The binder covered a two-part surface on the transcriptional repressor DicA from Caballeronia: an exposed strand near the start of the chain, and a neighbouring helical patch with hydrophobic and basic side chains. The starting 71-residue minibinder paired its own strand with the first and laid two helices and a loop against the second. All structures and binding outcomes here were computer predictions, not measurements.

Target sequence: MPSVQIRVRQWGEAPDTMGAKLRCLRKDAGLTQQQLADKVGLSVKTIQSVELNVYSPCWQNFTKLAKFFSVSLDWLAE

Starting binder: SFFLYEQEFESIEDLREFLRKMIERLKEMKEKGEDPDVSPDLIEMIESIVNSNASEETLKNVFEYIYDLLQ

This is the structural model for those sequences.
Amino acid sequence: MPSVQIRVRQWGEAPDTMGAKLRCLRKDAGLTQQQLADKVGLSVKTIQSVELNVYSPCWQNFTKLAKFFSVSLDWLAE
Amino acid sequence: SFFLYEQEFESIEDLREFLRKMIERLKEMKEKGEDPDVSPDLIEMIESIVNSNASEETLKNVFEYIYDLLQ
């Protein structure tokens, strides 16, 4: 079976997934996952699953997150 | 700061086993209250994913997330 390789993002590298971007934005704002969930009107499980990159939010929730952090939709979705 | 970490596993099952060890480290963090994001809900979600037939890509995403938490 083929080997599995994992490379972890280094400090100074830009986050390259939606989940990593969301986590960085949230931590820079000094918010817990529960606090972000409360502020944007989503469940904590939704925030957790998006940050884990195991769930893609629907357009409405994606838009709420981008607007909350004042980032472009294109950058966040990339 | 994070150090560059590259890890090679011989199989997806070896990755799962390593993730289970990382989950035990998260449970220790939860008990110590070191990070409010490390909650019972998060650990339950991660355990469910790791113990399922999740894809290699999904398991790699979980690995990166836990690695960041453990730093």
């Amino acid at each position: 079976m083929p080997s599995v390789q994992i490379r972890v993002r280094q400090w100074g590298e830009a986050p390259d997934t939606m989940g990593a971007k969301l986590r960085c934005l949230r931590k820079d704002a000094g918010l817990t996952q529960q606090q972000l969930a409360d502020k944007v009107g989503l469940s904590v499980k939704t925030i957790q699953s998006v940050e884990l990159n195991v769930y893609s939010p629907c357009w409405q929730n994606f838009t709420k997150l981008a607007k909350f952090f004042s980032v472009s939709l294109d950058w966040l979705a990339e | 700061s994070f150090f560059l970490y590259e890890q090679e596993f011989e199989s997806i099952e070896d990755l799962r086993e390593f993730l289970r060890k990382m989950i035990e480290r998260l449970k220790e963090m939860k008990e110590k209250g070191e990070d409010p994001d490390v909650s019972p809900d998060l650990i339950e979600m991660i355990e469910s994913i790791v113990n399922s037939n999740a894809s290699e890509e999904t398991l790699k995403n979980v690995f990166e997330y836990i690695y960041d938490l453990l730093q």

## Step 1: E6G

With E6G, predicted affinity fell sharply. Binder Glu6 had rested against target Arg7, and the variant could not be placed reliably. Glycine removed that side chain and probably loosened the pairing strand.

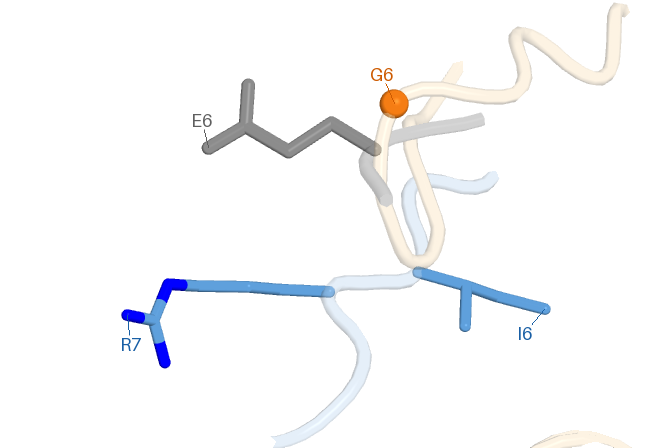
E6G laid onto the earlier pose, with the old side chain in gray, the new residue in orange and target Ile6 and Arg7 in blue. Here and below, any dashes link polar atoms that lie close in one sampled model; the discussion ignores those that don't recur across predictions.

## Step 2: N61E

Carrying N61E, the modelled complex appeared less stable than the starting one. Binder Asn61 had hydrogen-bonded to the backbone of target Asn53. Glutamate, which lacks an amide donor, bonded to the side chain instead, perhaps a poorer anchor. Binder Asp37 also lost its salt bridge to target Arg23.

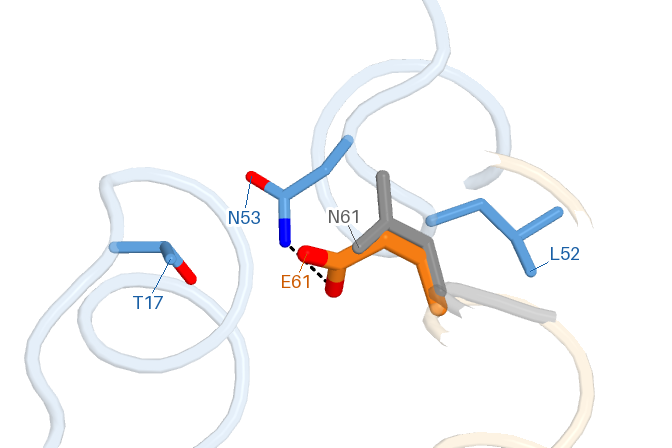
N61E with target Thr17, Leu52 and Asn53.

## Step 3: L69H

When L69H was introduced, predicted binding weakened. Binder Leu69 had leaned on target Arg23, whereas histidine found no lasting partner, and binder Tyr65 lost its hydrogen bond to that arginine. New contacts from binder Phe3 and Leu4 apparently did not compensate.

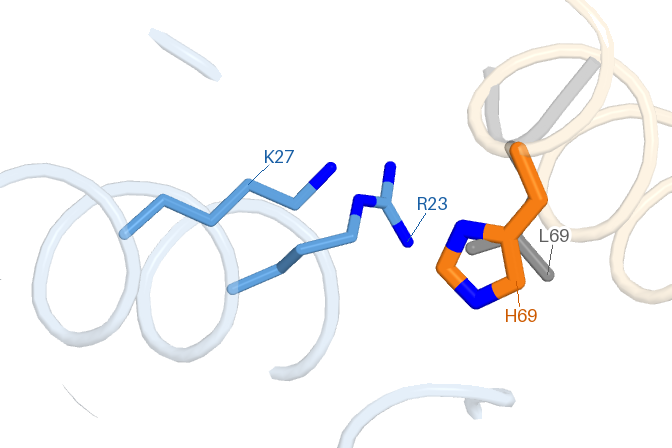
L69H with target Arg23 and Lys27.

## Step 4: Y5K and E17N

The outcome of Y5K with E17N was a predicted gain in binding, and this became the best design so far. Binder Lys5 kept the backbone hydrogen bond to target Val8 but not tyrosine's packing there, while binder Lys60 gained contact with target Val4. Binder position 17 made no steady contact before or after. The contacts did not clearly explain the gain, and neither swap was isolated.

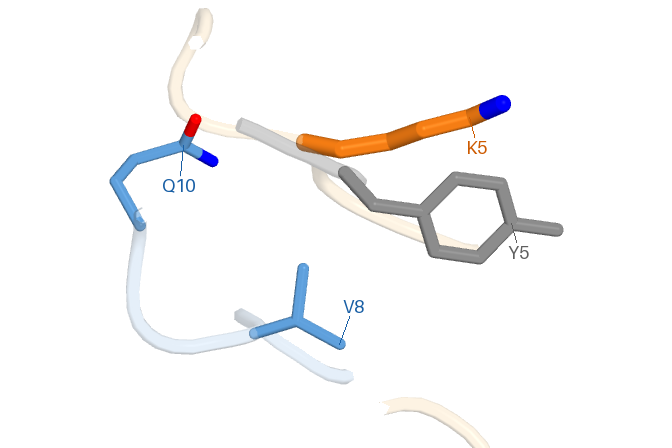
Y5K with target Val8 and Gln10.

## Step 5: E6D and L42I

After E6D and L42I, computed affinity was much lower, with no dependable pose. Binder Glu6 had grazed target Gln5 and Ile6, and binder Leu42 had sat against target Gln48. Aspartate generally suits strands less than glutamate, and isoleucine suits helices less than leucine, so either could have contributed.

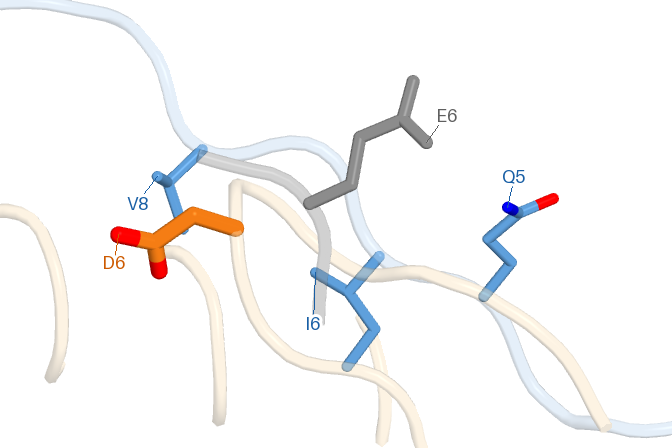
E6D laid onto the earlier pose, with target Gln5, Ile6 and Val8.

## Step 6: L42Y and D68Q

Predicted affinity for L42Y with D68Q was severely compromised, and the binder's placement became uncertain. Neutral glutamine could not reproduce binder Asp68's salt bridge to target Arg23, and tyrosine may have been too bulky where binder Leu42 had met target Gln48.

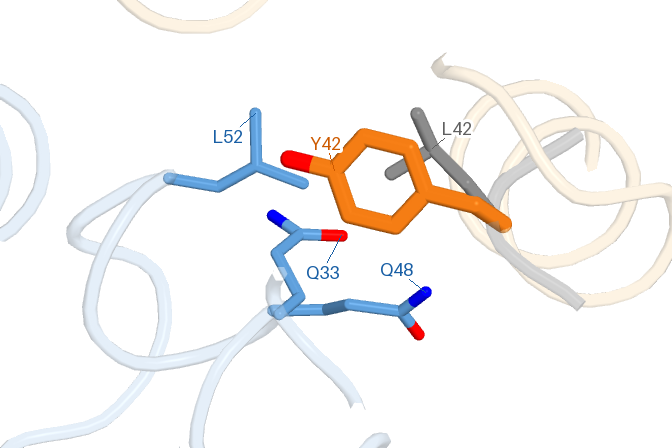
L42Y with target Gln33, Gln48 and Leu52.

## Step 7: K5V and Y65I

With K5V and Y65I, affinity was expected to drop steeply, and no trustworthy pose emerged. Binder Tyr65 had hydrogen-bonded to target Arg23 and Gln33 while lying against target Arg23, Glu51 and Leu52. Isoleucine offered neither hydroxyl nor ring. Binder Lys5 had held target Val8 through its backbone, which valine could also do, though its share of the loss remained unknown.

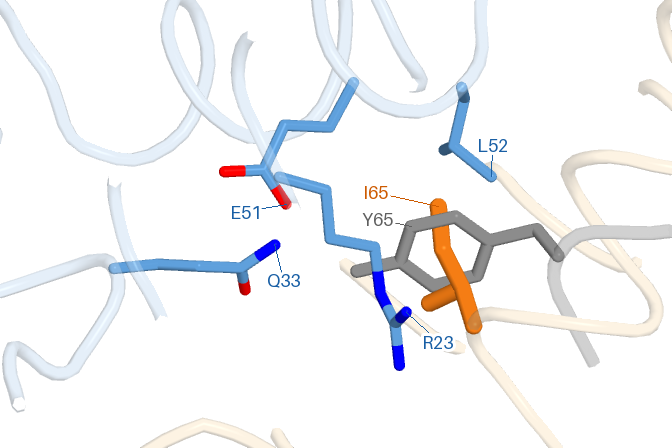
Y65I with target Arg23, Gln33, Glu51 and Leu52.

## Step 8: F9Y and L42I

Carrying F9Y and L42I, the modelled complex appeared far less stable and had no reliable arrangement. Binder Phe9 had paired backbones with target Val4 and covered target Ile6, a hydrophobic spot where a hydroxyl might be costly. L42I, beside target Gln48, had now featured in two large losses, but never alone.

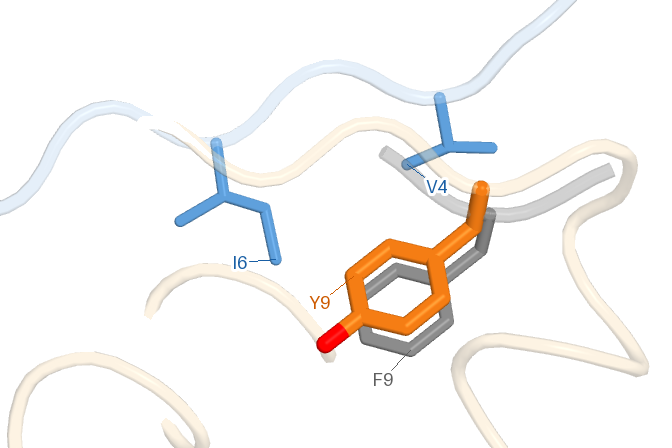
F9Y with target Val4 and Ile6.

## Step 9: F3M and L69Y

When F3M and L69Y entered the best design so far, predicted binding weakened greatly. Both replaced faint contacts with fuller ones, including hydrogen bonds: binder Met3 with target Gln10, and binder Tyr69 with target Arg23. However, that arginine lost its bonds to binder Asp37 and Tyr65, suggesting that better partners had been displaced.

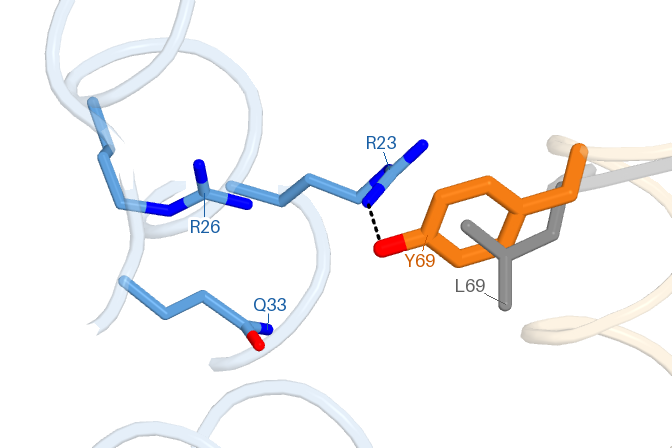
L69Y with target Arg23, Arg26 and Gln33.

## Step 10: L4K and S39N

The outcome of L4K with S39N was a loss of predicted binding. Binder Leu4 had lain against target Arg7 and hydrogen-bonded through its backbone to target Gln10. Lysine kept neither contact, possibly repelled by the arginine. Binder Asn39, like serine, only brushed target Gln48, and target Arg23 again lost its bonds to binder Asp37 and Tyr65.

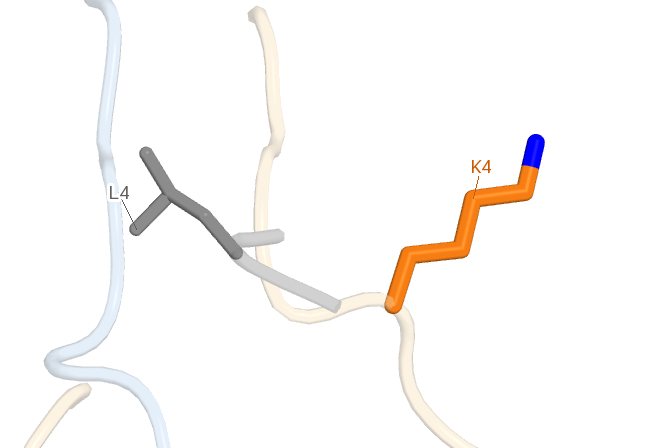
L4K, with the old binder laid onto the new pose and no target residue close enough to draw.

## Step 11: F63Y and D68R

After F63Y and D68R, modelled affinity was far lower. Binder Tyr63 retained phenylalanine's contacts with target Ile6 and Val8. Binder Arg68 reached target Trp11 and the backbone of target Arg9, but the salt bridge to target Arg23 was gone. Charge reversal beside arginines was a plausible cause, although a buried hydroxyl could also have hurt.

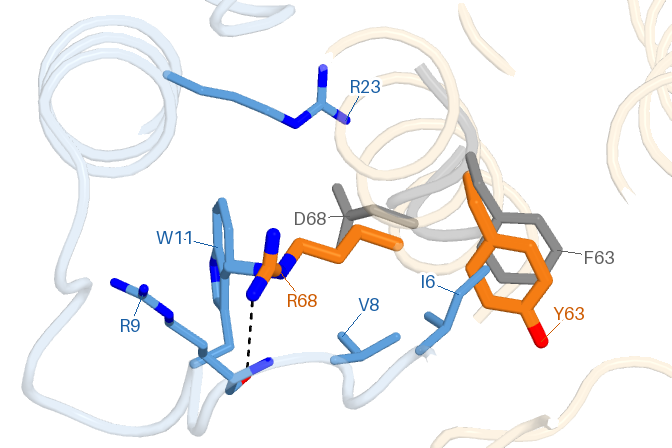
D68R and F63Y with target Ile6, Val8, Arg9, Trp11 and Arg23.

## Step 12: K5I and D37K

With K5I and D37K, expected affinity fell heavily, and the pose was unresolved. Binder Asp37 had formed salt bridges with target Arg23 and Arg26 and bonded to the backbone of target Gln33, so lysine probably brought repulsion. The effect of binder Ile5, at the position opposite target Val8, could not be separated.

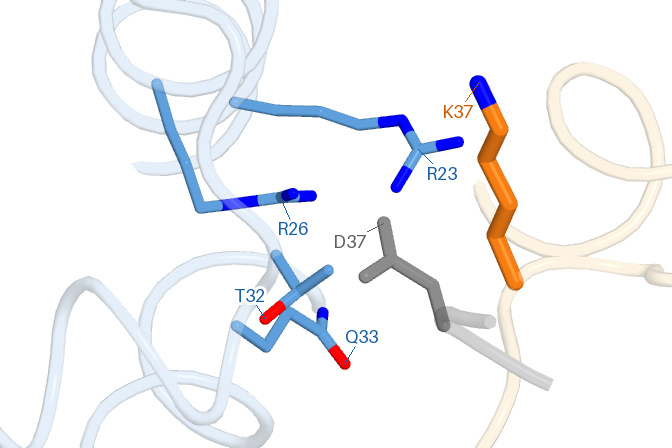
D37K laid onto the earlier pose, with target Arg23, Arg26, Thr32 and Gln33.

## Step 13: F2Y and V62P

Carrying F2Y and V62P, the computed complex appeared much less stable. Binder position 2 lost a faint contact with target Gln10, and position 62, which had skimmed target Leu52 and Val54, now grazed only the leucine. Proline may have distorted the binder's third helix, where Lys60 let go of target Val4 and Gln5.

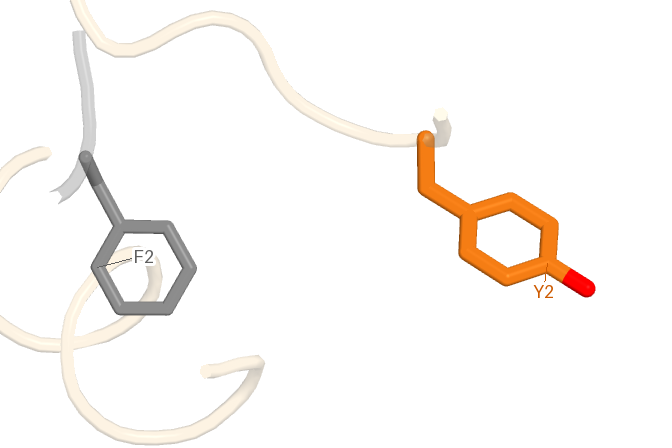
F2Y, with the old binder laid onto the new pose and no target residue within drawing range.

## Step 14: Q7I

When Q7I was introduced, predicted binding improved, and the swap joined Y5K and E17N in the best design so far. Binder Ile7 kept the backbone hydrogen bond to target Ile6 and added contact with target Val8, although binder Asp37 lost its bond to target Gln33. A hydrophobic, beta-branched side chain probably suited the paired strand.

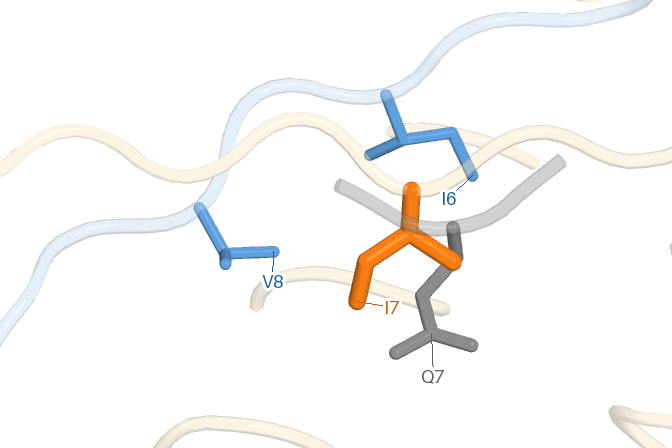
Q7I with target Ile6 and Val8.

## Step 15: E6D and I7Q

After E6D and I7Q, predicted affinity was much lower. The pose shifted: binder position 6 left target Arg7, and position 7 left target Ile6 and Val8. Flanking hydrogen bonds to target Ser3 and Val8 also disappeared. Glutamine had supported pairing earlier, so aspartate, alone or with the reversal, may have unsettled the strand.

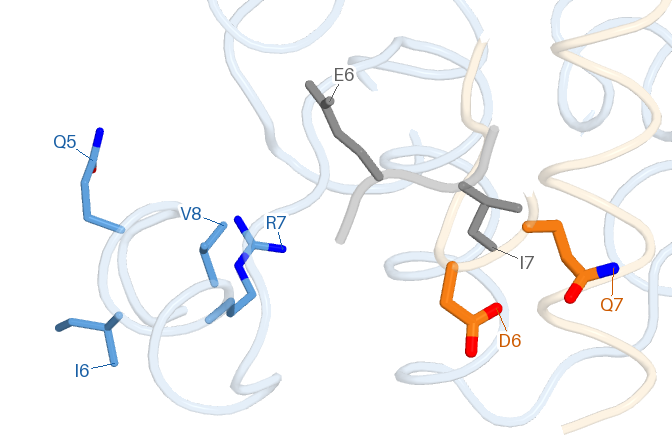
I7Q and E6D with target Gln5, Ile6, Arg7 and Val8.

## Step 16: I12V and S39D

The outcome of I12V with S39D was a gain in computed binding, and both were carried forward. Binder position 12 still only brushed target Val4, and Asp39 kept serine's hydrogen bond to target Gln48. Binder Asp41 and Val62 gained contact with target Lys45 and Leu52, respectively, while binder Asp37 regained its bond to target Gln33 but lost its salt bridge to target Arg23. Together, the swaps may have seated the helices better.

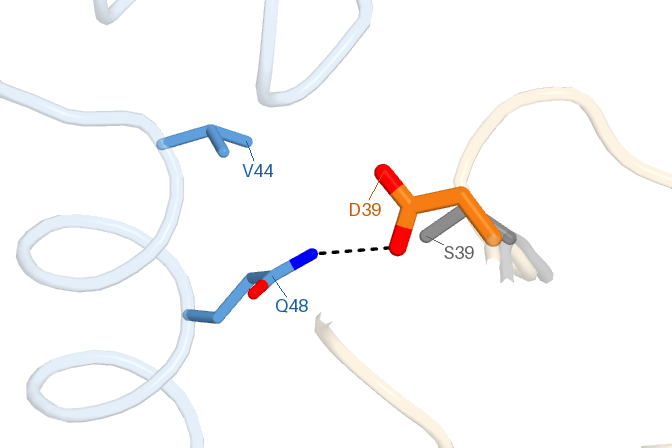
S39D with target Val44 and Gln48.

## Step 17: L4V and I7M

Predicted affinity for L4V with I7M was badly compromised. Binder position 4 traded marginal contacts with target Arg7 and Glu13 for one with target Gln10. Binder Met7 touched target Val8 but lost the backbone bond to target Ile6, perhaps because unbranched methionine held the strand less firmly. Binder Met45, Lys60 and Val62 also lost some packing.

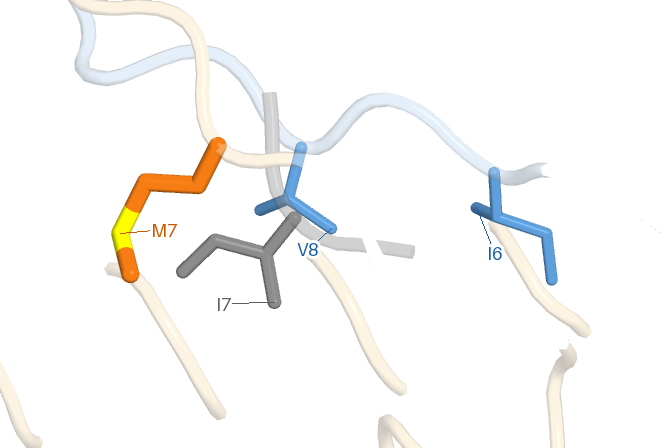
I7M with target Ile6 and Val8.

## Step 18: K5L

With K5L, affinity was expected to decrease. Binder Leu5 kept the backbone bond to target Val8, but lay against target Gln10 instead of that valine, which lysine had by then come to touch. Binder Val62 also lost its packing with target Leu52. Added hydrophobicity was apparently no advantage here.

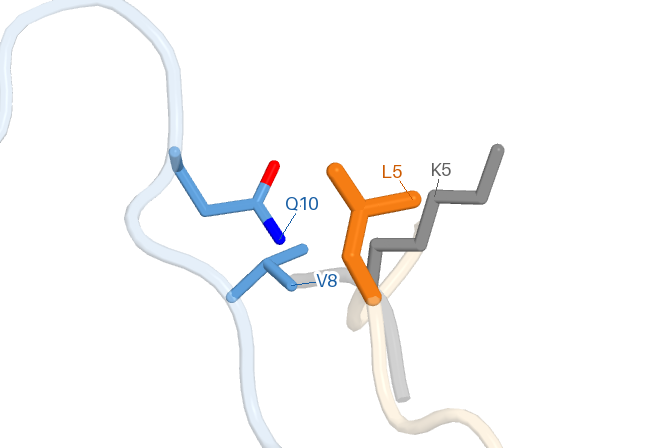
K5L with target Val8 and Gln10.

## The resulting design and the target's preferences

The best design overall came from step 16. It carried Y5K, Q7I, I12V, E17N and S39D, and was predicted to bind far better than the start.

Final binder: SFFLKEIEFESVEDLRNFLRKMIERLKEMKEKGEDPDVDPDLIEMIESIVNSNASEETLKNVFEYIYDLLQ

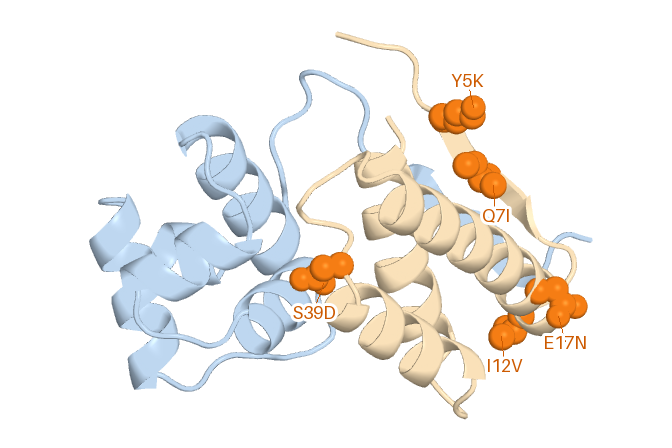
The whole final complex, with the target pale blue, the binder pale orange and the side chains that differ from the start as orange spheres.

Along the strand, the predictions favored backbone pairing of binder positions 5, 7 and 9 with target Val8, Ile6 and Val4. They preferred lysine to leucine at binder position 5, glutamate at 6 and isoleucine at 7, with binder Phe9 and Phe63 covering target Ile6.

On the helical patch, the favored design met target arginines with acids: binder Asp37 at target Arg26, and binder Asp68 at target Arg9 and Arg23. Binder Tyr65 supplied both ring and hydroxyl, binder Asp39 hydrogen-bonded to target Gln48 with Leu42 alongside, and the binder's hydrophobic Met45, Ile46 and Val62 surrounded target Leu52.

In the binder, the predictions disfavored glycine at 6, glutamate at 61 and histidine at 69. Less certainly, since these came in paired swaps, they argued against positive charge at 4, 37 or 68, aspartate at 6, proline at 62, and replacing Leu42 or Tyr65.